# Design review: a minibinder for a DinB-like protein

The target is a DinB-like domain-containing protein from Planctomycetia, and the sequence used here may represent a single domain of it.

Target sequence: MHTITARQAAIDAVVFSRQLYDVALKGFPADKLATQPPNLPNHALWTIGHLATTYAFFRSVLDGQSTTVPDSYNALFGPGSKPSATPSTYPPLAELIAHLNRTHAELLRVLREMPEADLTKPPAVEFPFSPTRLAAMHMLAWHDGWHQGQLSLTRVALGLPGILSNLNA

The site combines helices and loops. The target's helices supply histidines (H50, H143, H147), aromatic side chains (F57, F58, W142, W146) and other residues such as T53, T54, M139 and Q150. Its loops contribute L40 and P41, the stretch from P79 to K82, and the stretch from E126 to F129.

The binder is 77 residues long and starts from this sequence: SFFKTDFDEEFDDFYKKSGGDIDELIDFVYKYAKDNNLDPGPLDFFVNSLPPEELKAMLSKETPKQLRLKFAMLILI

Structure prediction before any mutation:
Amino acid sequence: MHTITARQAAIDAVVFSRQLYDVALKGFPADKLATQPPNLPNHALWTIGHLATTYAFFRSVLDGQSTTVPDSYNALFGPGSKPSATPSTYPPLAELIAHLNRTHAELLRVLREMPEADLTKPPAVEFPFSPTRLAAMHMLAWHDGWHQGQLSLTRVALGLPGILSNLNA
Amino acid sequence: SFFKTDFDEEFDDFYKKSGGDIDELIDFVYKYAKDNNLDPGPLDFFVNSLPPEELKAMLSKETPKQLRLKFAMLILI
């Protein structure tokens, strides 16, 4: 029987939630990444930058230090930012993907390496949603799922297959 | 800051005007989300996560700054 620690459970949640988001992004047509359907709050390209920016911030919950992203990312992708339908407003897709991967990997590195005693401490920055750093990681996993849900609806609105069809491709 | 928007100023102004009434604050945050074309889904989830009296009791213990940050997160993500 394989026993999983609370640390490993949080790591698994952060990893799995990102993997499921990636399923919703897989094969998304390049010419529709910045298309915001009517009655939906954002578009696929925005969610890439938003998750990168969010992973950078959630690291600070663990150790008080945000992972560095380009200065423009908070205005382009941060909480409350409004998506642009003009693709040239945004950095190239390859840059956004690189930052998404780098900020996610850095968050996981800190989560894997931080002292065990620190996991149950309050967030290292002001973050009134979670009583502990460990609990904040489960909220982050939920956040990935929330935006995956929005991205899945965006796919349907644009006439693309839903994410379950994407799993069987 | 990560949550820097005009929401902070508008929330603080409304908090003073309402005397910190929780029902009025929640209504303000819903209206702000609607007026700014923000997804109210996380706010809906939070507001319906507890019985109304339990939710109000919890929120009544928080400072204006704590409430502002909590609501900003719920509507700006």
């Amino acid at each position: 029987m394989h026993t999983i620690t609370a640390r490993q459970a949080a790591i698994d949640a952060v990893v799995f939630s990102r993997q499921l988001y990636d399923v919703a992004l897989k094969g998304f047509p390049a010419d529709k990444l910045a298309t915001q359907p009517p009655n939906l709050p954002n578009h696929a390209l925005w969610t890439i930058g938003h998750l990168a920016t969010t992973y950078a911030f959630f690291r600070s919950v663990l150790d008080g230090q945000s992972t560095t992203v380009p200065d423009s990312y908070n205005a382009l992708f941060g909480p409350g930012s409004k998506p642009s339908a003009t693709p040239s407003t945004y950095p190239p897709l390859a840059e956004l993907i690189a930052h998404l991967n780098r900020t996610h990997a850095e968050l996981l590195r800190v989560l894997r390496e931080m002292p065990e005693a620190d996991l149950t401490k309050p967030p290292a920055v002001e973050f009134p949603f979670s009583p502990t750093r460990l609990a904040a990681m489960h909220m982050l996993a939920w956040h990935d799922g929330w935006h995956q849900g929005q991205l899945s609806l965006t796919r349907v609105a644009l006439g693309l297959p839903g994410i379950l069809s994407n799993l069987n491709a | 800051s990560f949550f820097k928007t005009d929401f902070d100023e508008e929330f603080d102004d409304f908090y003073k005007k309402s005397g910190g009434d929780i029902d009025e604050l929640i209504d303000f945050v819903y209206k702000y989300a609607k007026d700014n074309n923000l997804d109210p889904g996380p706010l809906d989830f939070f507001v319906n996560s507890l019985p109304p009296e339990e939710l109000k009791a919890m929120l009544s213990k928080e400072t204006p700054k704590q409430l502002r940050l909590k609501f900003a997160m719920l509507i700006l993500i």

All structures and effects on binding described here are computed estimates, and none has been tested at the bench. Each mutant is built from, and compared with, the best design so far, called the template. Substitutions always refer to the binder. The first template is the starting design, which cannot be placed on the target with confidence.

## The N-terminal loop and the middle of the binder

The takeaway for F2->Y with D39->S is that predicted binding deteriorates. Both positions lie in binder loops. The first gains a hydroxyl on its ring, while the second trades a negative charge for a short, neutral side chain. Neither design has a reliable pose, so contacts cannot explain the difference. The template is unchanged.

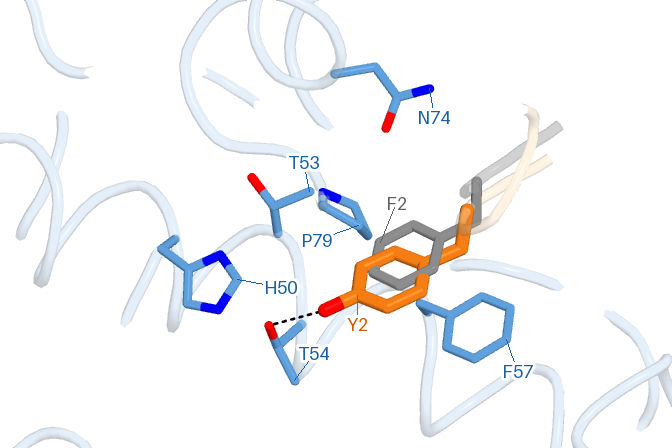
F2->Y is shown with the old side chain in gray, the new one in orange, and target residues H50, T53, T54, F57, N74 and P79 in blue. In every panel, a dashed line is a polar contact in that particular model; the discussion ignores those that don't recur across predictions.

For F2->N with N36->F, the predicted call is reduced binding. This mutant removes an aromatic ring from the N-terminal loop and installs one in helix 2, in place of a polar amide. Its placement is also uncertain, leaving no structural account of the loss, and neither substitution is kept.

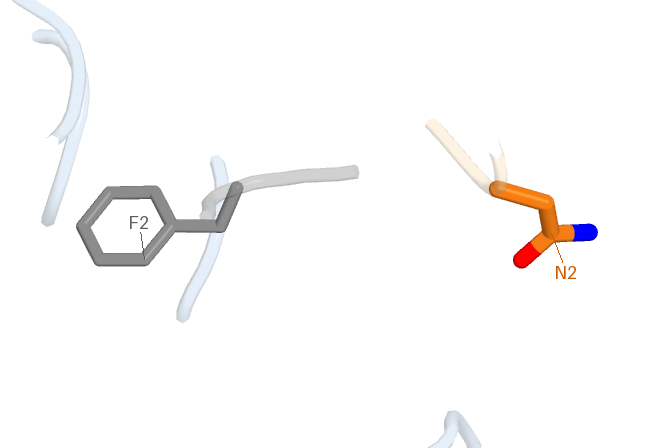
F2->N is shown with the old binder laid onto the new pose and no target residue near enough to draw.

F2->N with P42->F appears to impair modeled binding. Replacing proline in helix 3 frees the backbone and adds a large hydrophobic surface, but the binder still has no well-defined position on the target. The cause is unresolved, and the starting design remains the template.

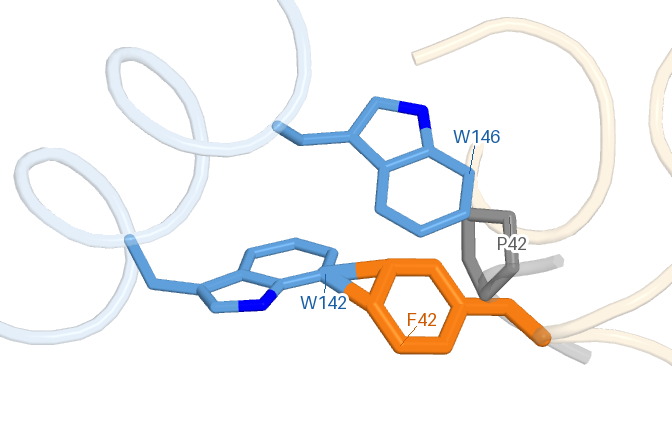
P42->F is shown with target residues W142 and W146.

## The C-terminal residue and the surrounding contacts

Here is the takeaway for L38->F with I77->F: predicted binding improves. Where the template has no dependable pose, this mutant has one. Binder F38, in the loop after helix 2, rests against target G80. Binder F77, at the end of the chain, packs against target T54, F58, M139 and H143, while its backbone hydrogen-bonds to target H50, H143 and H147.

A flat ring plausibly fills this mostly nonpolar pocket better than branched isoleucine, holding the chain terminus beside the histidines. Because the substitutions arrive together, neither can claim the gain alone. Both are carried into the new template.

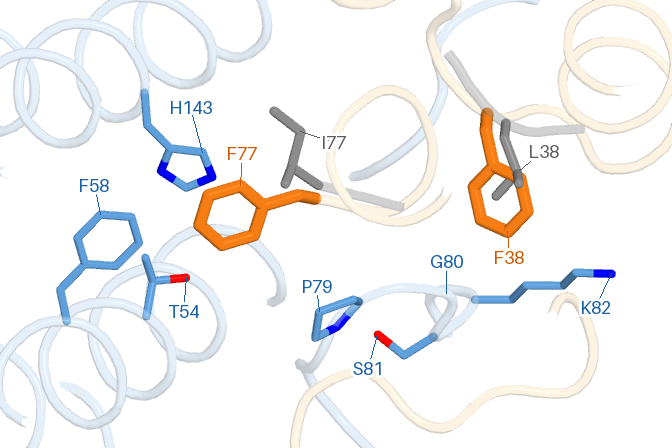
I77->F and L38->F are shown with target residues T54, F58, P79, G80, S81, K82 and H143.

The predicted call on S1->Q with F77->S is weaker binding. Binder position 1 merely exchanges a glancing contact with target N74 for one with target S66. At the other end, serine loses the ring's packing and the backbone hydrogen bonds, and only grazes target W46, H50, H143 and H147. Binder K70 gains packing against target P128, but binder F2, F3 and N36 lose theirs against target T53, F57 and K82, respectively. This suggests that the terminal ring helps seat other parts of the binder as well. The template keeps S1 and F77.

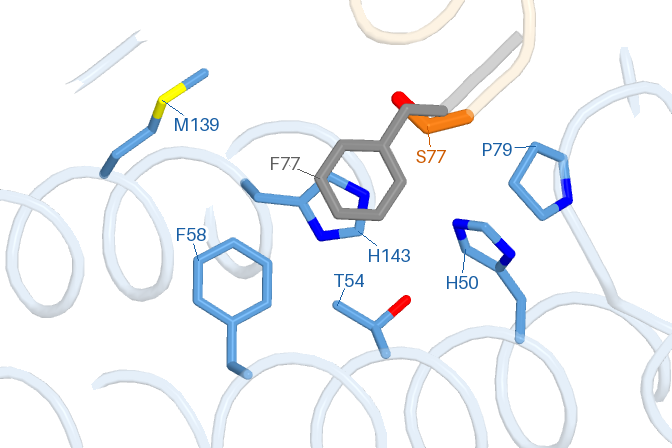
F77->S is shown with target residues H50, T54, F58, P79, M139 and H143.

F46->S with K70->R appears to impair predicted binding severely. In the template, F46 of helix 3 lightly touches target F129, and K70 of helix 5 brushes target P128 and F129. The mutant has no trustworthy pose, which is more damage than such light contacts would explain. Losing a large hydrophobic residue might disturb the binder's own packing, though the bulkier arginine may also contribute. Both substitutions are dropped.

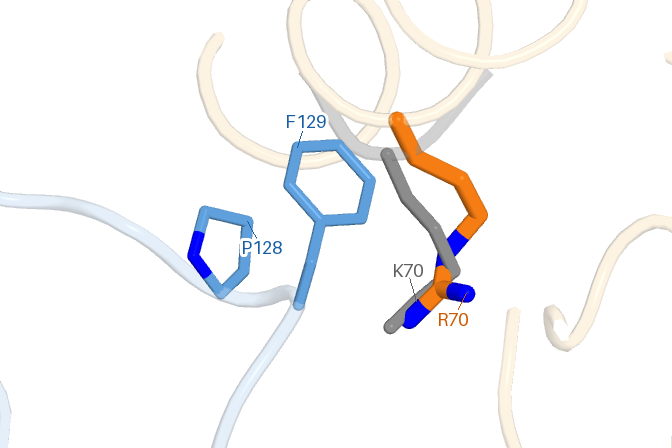
K70->R is shown with target residues P128 and F129.

For T5->I with F77->Y, the takeaway is a decline in expected binding. Binder T5, in the N-terminal loop, only skims target P79 and G80, whereas F77 sits against target T54, F58, M139 and H143. After the change, the binder can no longer be placed reliably. Tyrosine's hydroxyl may lack room or a partner in that pocket, although an effect of I5 cannot be excluded. The template stands.

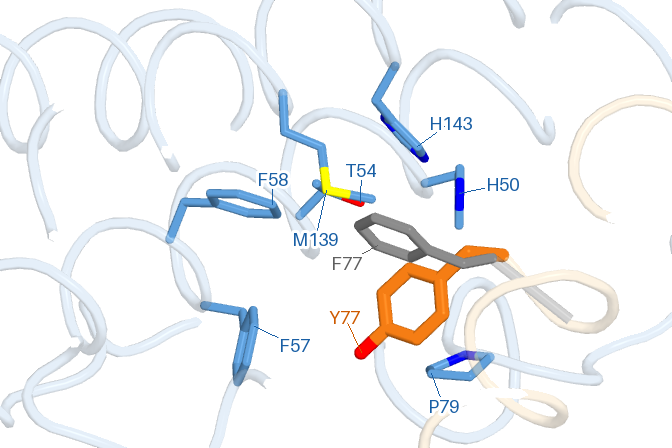
F77->Y is shown with target residues H50, T54, F57, F58, P79, M139 and H143.

The call for G41->A with L76->A is a large reduction in predicted binding. Binder L76, in helix 5, lies against target P79 and G80 and shares a backbone-to-backbone hydrogen bond with G80. Binder G41, in helix 3, just reaches target W146. The mutant's pose is uncertain. Alanine could still form the backbone bond, but it lacks the leucine bulk that probably supports it, and even a methyl group at position 41 may crowd the tryptophan. Neither substitution is retained.

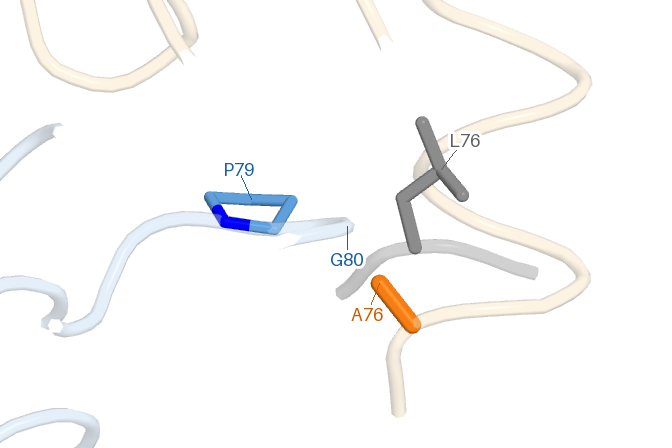
L76->A is shown with target residues P79 and G80.

## The surface around target W146 and the binder's helix 5

The upshot of D39->E with L69->K is that computed binding deteriorates sharply. In the template, loop residue D39 packs against target P41 and W146 and hydrogen-bonds to target W146 and Q150. L69, in helix 5, leans on target E126 and P128. No reliable pose survives the change.

Glutamate keeps the charge but reaches farther, which may spoil the hydrogen-bond geometry. Lysine might seem a good partner for target E126, yet it gives up leucine's branched surface against the proline. Either could account for the loss, and the template is unchanged.

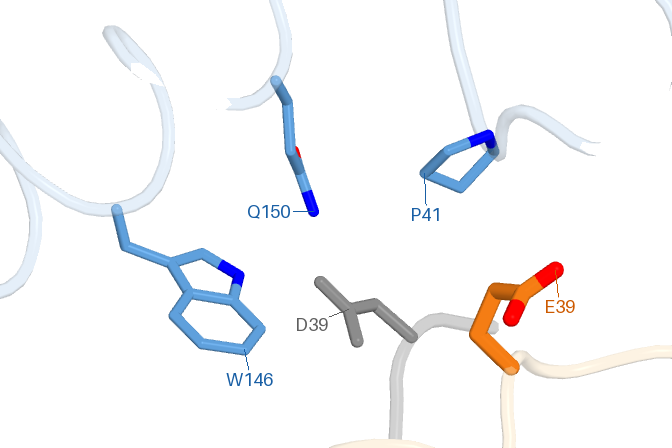
D39->E is shown with target residues P41, W146 and Q150.

For K70->R with F77->E, the predicted call is reduced binding. The pose shifts, and R70 makes no lasting target contact where lysine brushes target P128 and F129. The E77 side chain takes over hydrogen bonding to target H50, H143 and H147, while its backbone bonds to target N42 and Q150. The packing supplied by the phenyl ring is gone.

Elsewhere, binder K65 gains packing against target P128, and binder M73 against target W142. Binder N36 exchanges its side-chain hydrogen bond and packing with target K82 for a backbone hydrogen bond, and binder D39 stops packing against target P41. The new polar bonds apparently do not repay the lost nonpolar fit, so the template stays.

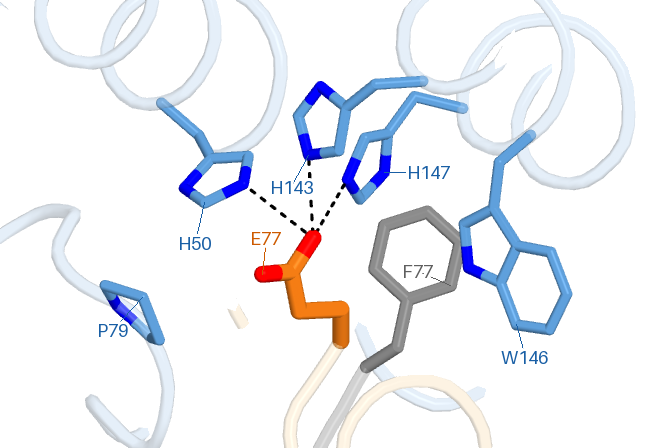
F77->E is shown with target residues H50, P79, H143, W146 and H147, with the old binder laid onto the new pose.

G41->R with L74->M appears to weaken modeled binding greatly. The template's G41 lies just within reach of target W146, and L74 in helix 5 packs against target F129. The mutant has no dependable placement. As with G41->A, there may be too little space for a side chain, but both cases include a second substitution, and flexible methionine could fit the target's ring less well than leucine. This pair is discarded.

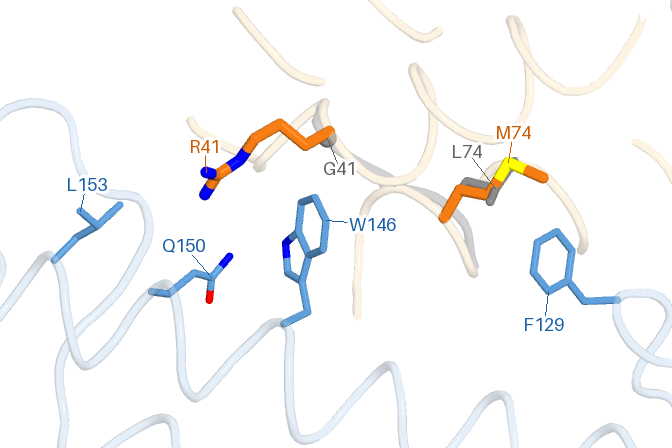
G41->R and L74->M are shown with target residues F129, W146, Q150 and L153, with the mutant laid onto the template's pose.

The takeaway for L69->Q with F77->Y is a steep fall in predicted binding. Both substitutions add polar groups where the template uses hydrocarbon, L69 against target E126 and P128, and F77 in the pocket by target F58. The pose becomes uncertain. The loss is larger than when Y77 accompanies T5->I, which hints that Q69 is the more harmful companion. Neither substitution goes forward.

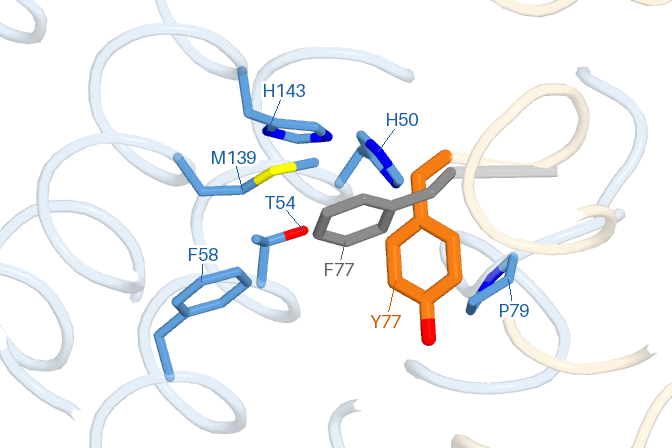
F77->Y is shown with target residues H50, T54, F58, P79, M139 and H143.

On D39->V with K70->F, the predicted call is much weaker binding. Valine's side chain cannot reproduce the hydrogen bonds from binder D39 to target W146 and Q150. A ring at position 70 could in principle build on lysine's light contact with target F129, but no credible pose emerges to support that. Since D39->E also features in a large loss, aspartate's length and polarity may both matter. The template is retained.

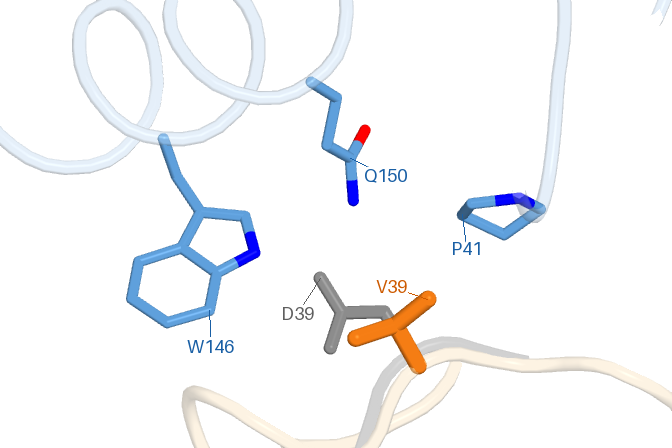
D39->V is shown with target residues P41, W146 and Q150, with the mutant laid onto the template's pose.

## Hydrophobic packing along helices 3 and 5

F45->L with M73->V appears to improve predicted binding greatly. In helix 3, L45 packs against target W146, as phenylalanine does before it. In helix 5, M73 contacts target F127, F129 and M139, whereas the shorter V73 sits against target P128 and F129. Binder F46 and K70, which previously only graze target F129, now pack against it.

Smaller hydrophobic side chains may let both helices settle more snugly, and valine has less flexibility to lose on binding than methionine. The individual contributions are not separated. This mutant becomes the template, carrying F38, L45, V73 and F77.

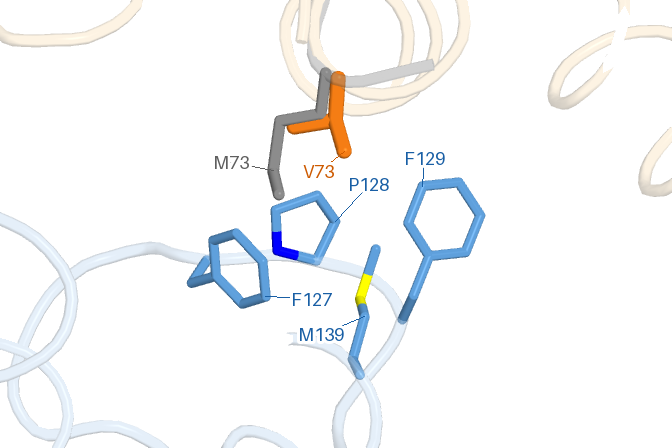
M73->V is shown with target residues F127, P128, F129 and M139.

Here is the takeaway for L76->S with F77->V: expected binding deteriorates badly. In the template, L76 packs on the target's P79 and G80 and bonds to the G80 backbone. F77 contacts target T54, F58 and H143, with its backbone bonded to the histidines. Shrinking both residues leaves no reliable pose, probably because too little nonpolar surface remains to hold the terminus. The template keeps L76 and F77.

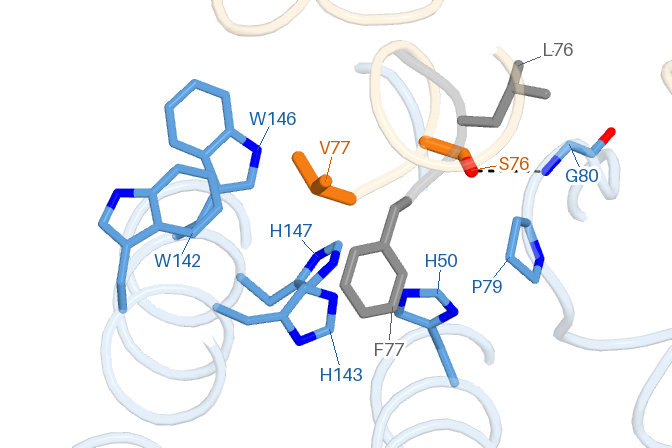
F77->V and L76->S are shown with target residues H50, P79, G80, W142, H143, W146 and H147.

For P42->V with K70->Y, the call is a major loss of predicted binding. Binder P42 nestles against target W142 and W146, and K70 lies along target F129. The mutant cannot be positioned with confidence. Proline's ring suits tryptophan faces and restrains the backbone, roles that valine may fill poorly, while tyrosine may be too bulky at position 70. Both substitutions are set aside.

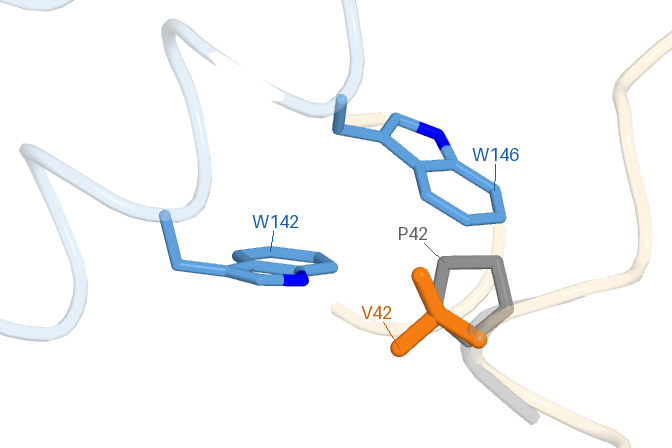
P42->V is shown with target residues W142 and W146.

## The patch around target T53 and F57

F2->Y with V29->A appears to have essentially no effect on predicted binding. Binder Y2 preserves phenylalanine's packing against target T53, F57 and P79 and extends it to target N74. It also hydrogen-bonds to target T53 and T54, including the T54 backbone. Position 29, in helix 2, has no persistent target contact in either form. The new bonds may only repay the cost of removing water from the hydroxyl, or A29 may offset a gain by loosening the binder's fold. The template is not replaced.

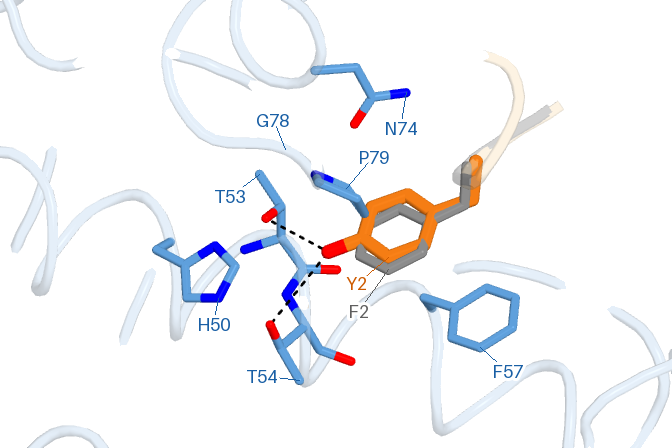
F2->Y is shown with target residues H50, T53, T54, F57, N74, G78 and P79.

## What the target wants from a binder

The best design carries L38->F, F45->L, M73->V and I77->F. It has a confidently modeled interface and is predicted to bind far better than the starting design.

Final sequence: SFFKTDFDEEFDDFYKKSGGDIDELIDFVYKYAKDNNFDPGPLDLFVNSLPPEELKAMLSKETPKQLRLKFAVLILF

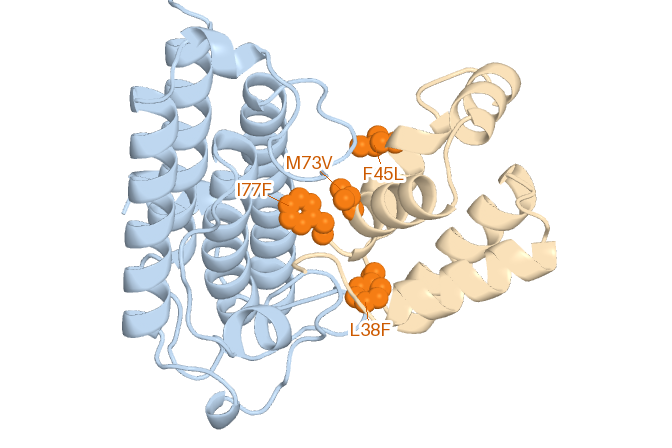
The whole final complex is shown with the target in pale blue, the binder in pale orange, and side chains that differ from the start as orange spheres.

The predictions favor a binder ending in L76 and F77. Leucine covers target P79 and G80, while phenylalanine fits beside target T54 and F58 and presents its backbone to target H50, H143 and H147. Around target W146, they favor a short hydrogen-bonding aspartate at binder position 39, glycine at 41, proline at 42 and leucine at 45.

Against the target loop from E126 to F129, the preferred surface is mostly nonpolar, formed by binder F46, L69, V73 and L74 alongside K70, with binder K65 making a salt bridge to target E126. Binder F2 and F3 add aromatic packing on target F57 and P79, and tyrosine seems tolerated at position 2. Binder F38 rests on target G80, while binder N36 and N37 hydrogen-bond to target K82 and the target L40 backbone, respectively.

The predictions disfavor mutants with smaller or more polar residues at positions 76 and 77, polar residues at 46 or 69, bulkier ones at 70, or replacements for D39, G41 and P42. Every mutant contains a pair of substitutions, so these single-position preferences remain inferences. Overall, the models favor well-fitted hydrophobic side chains around the existing hydrogen bonds, and added hydrogen bonds do not by themselves signal stronger predicted binding.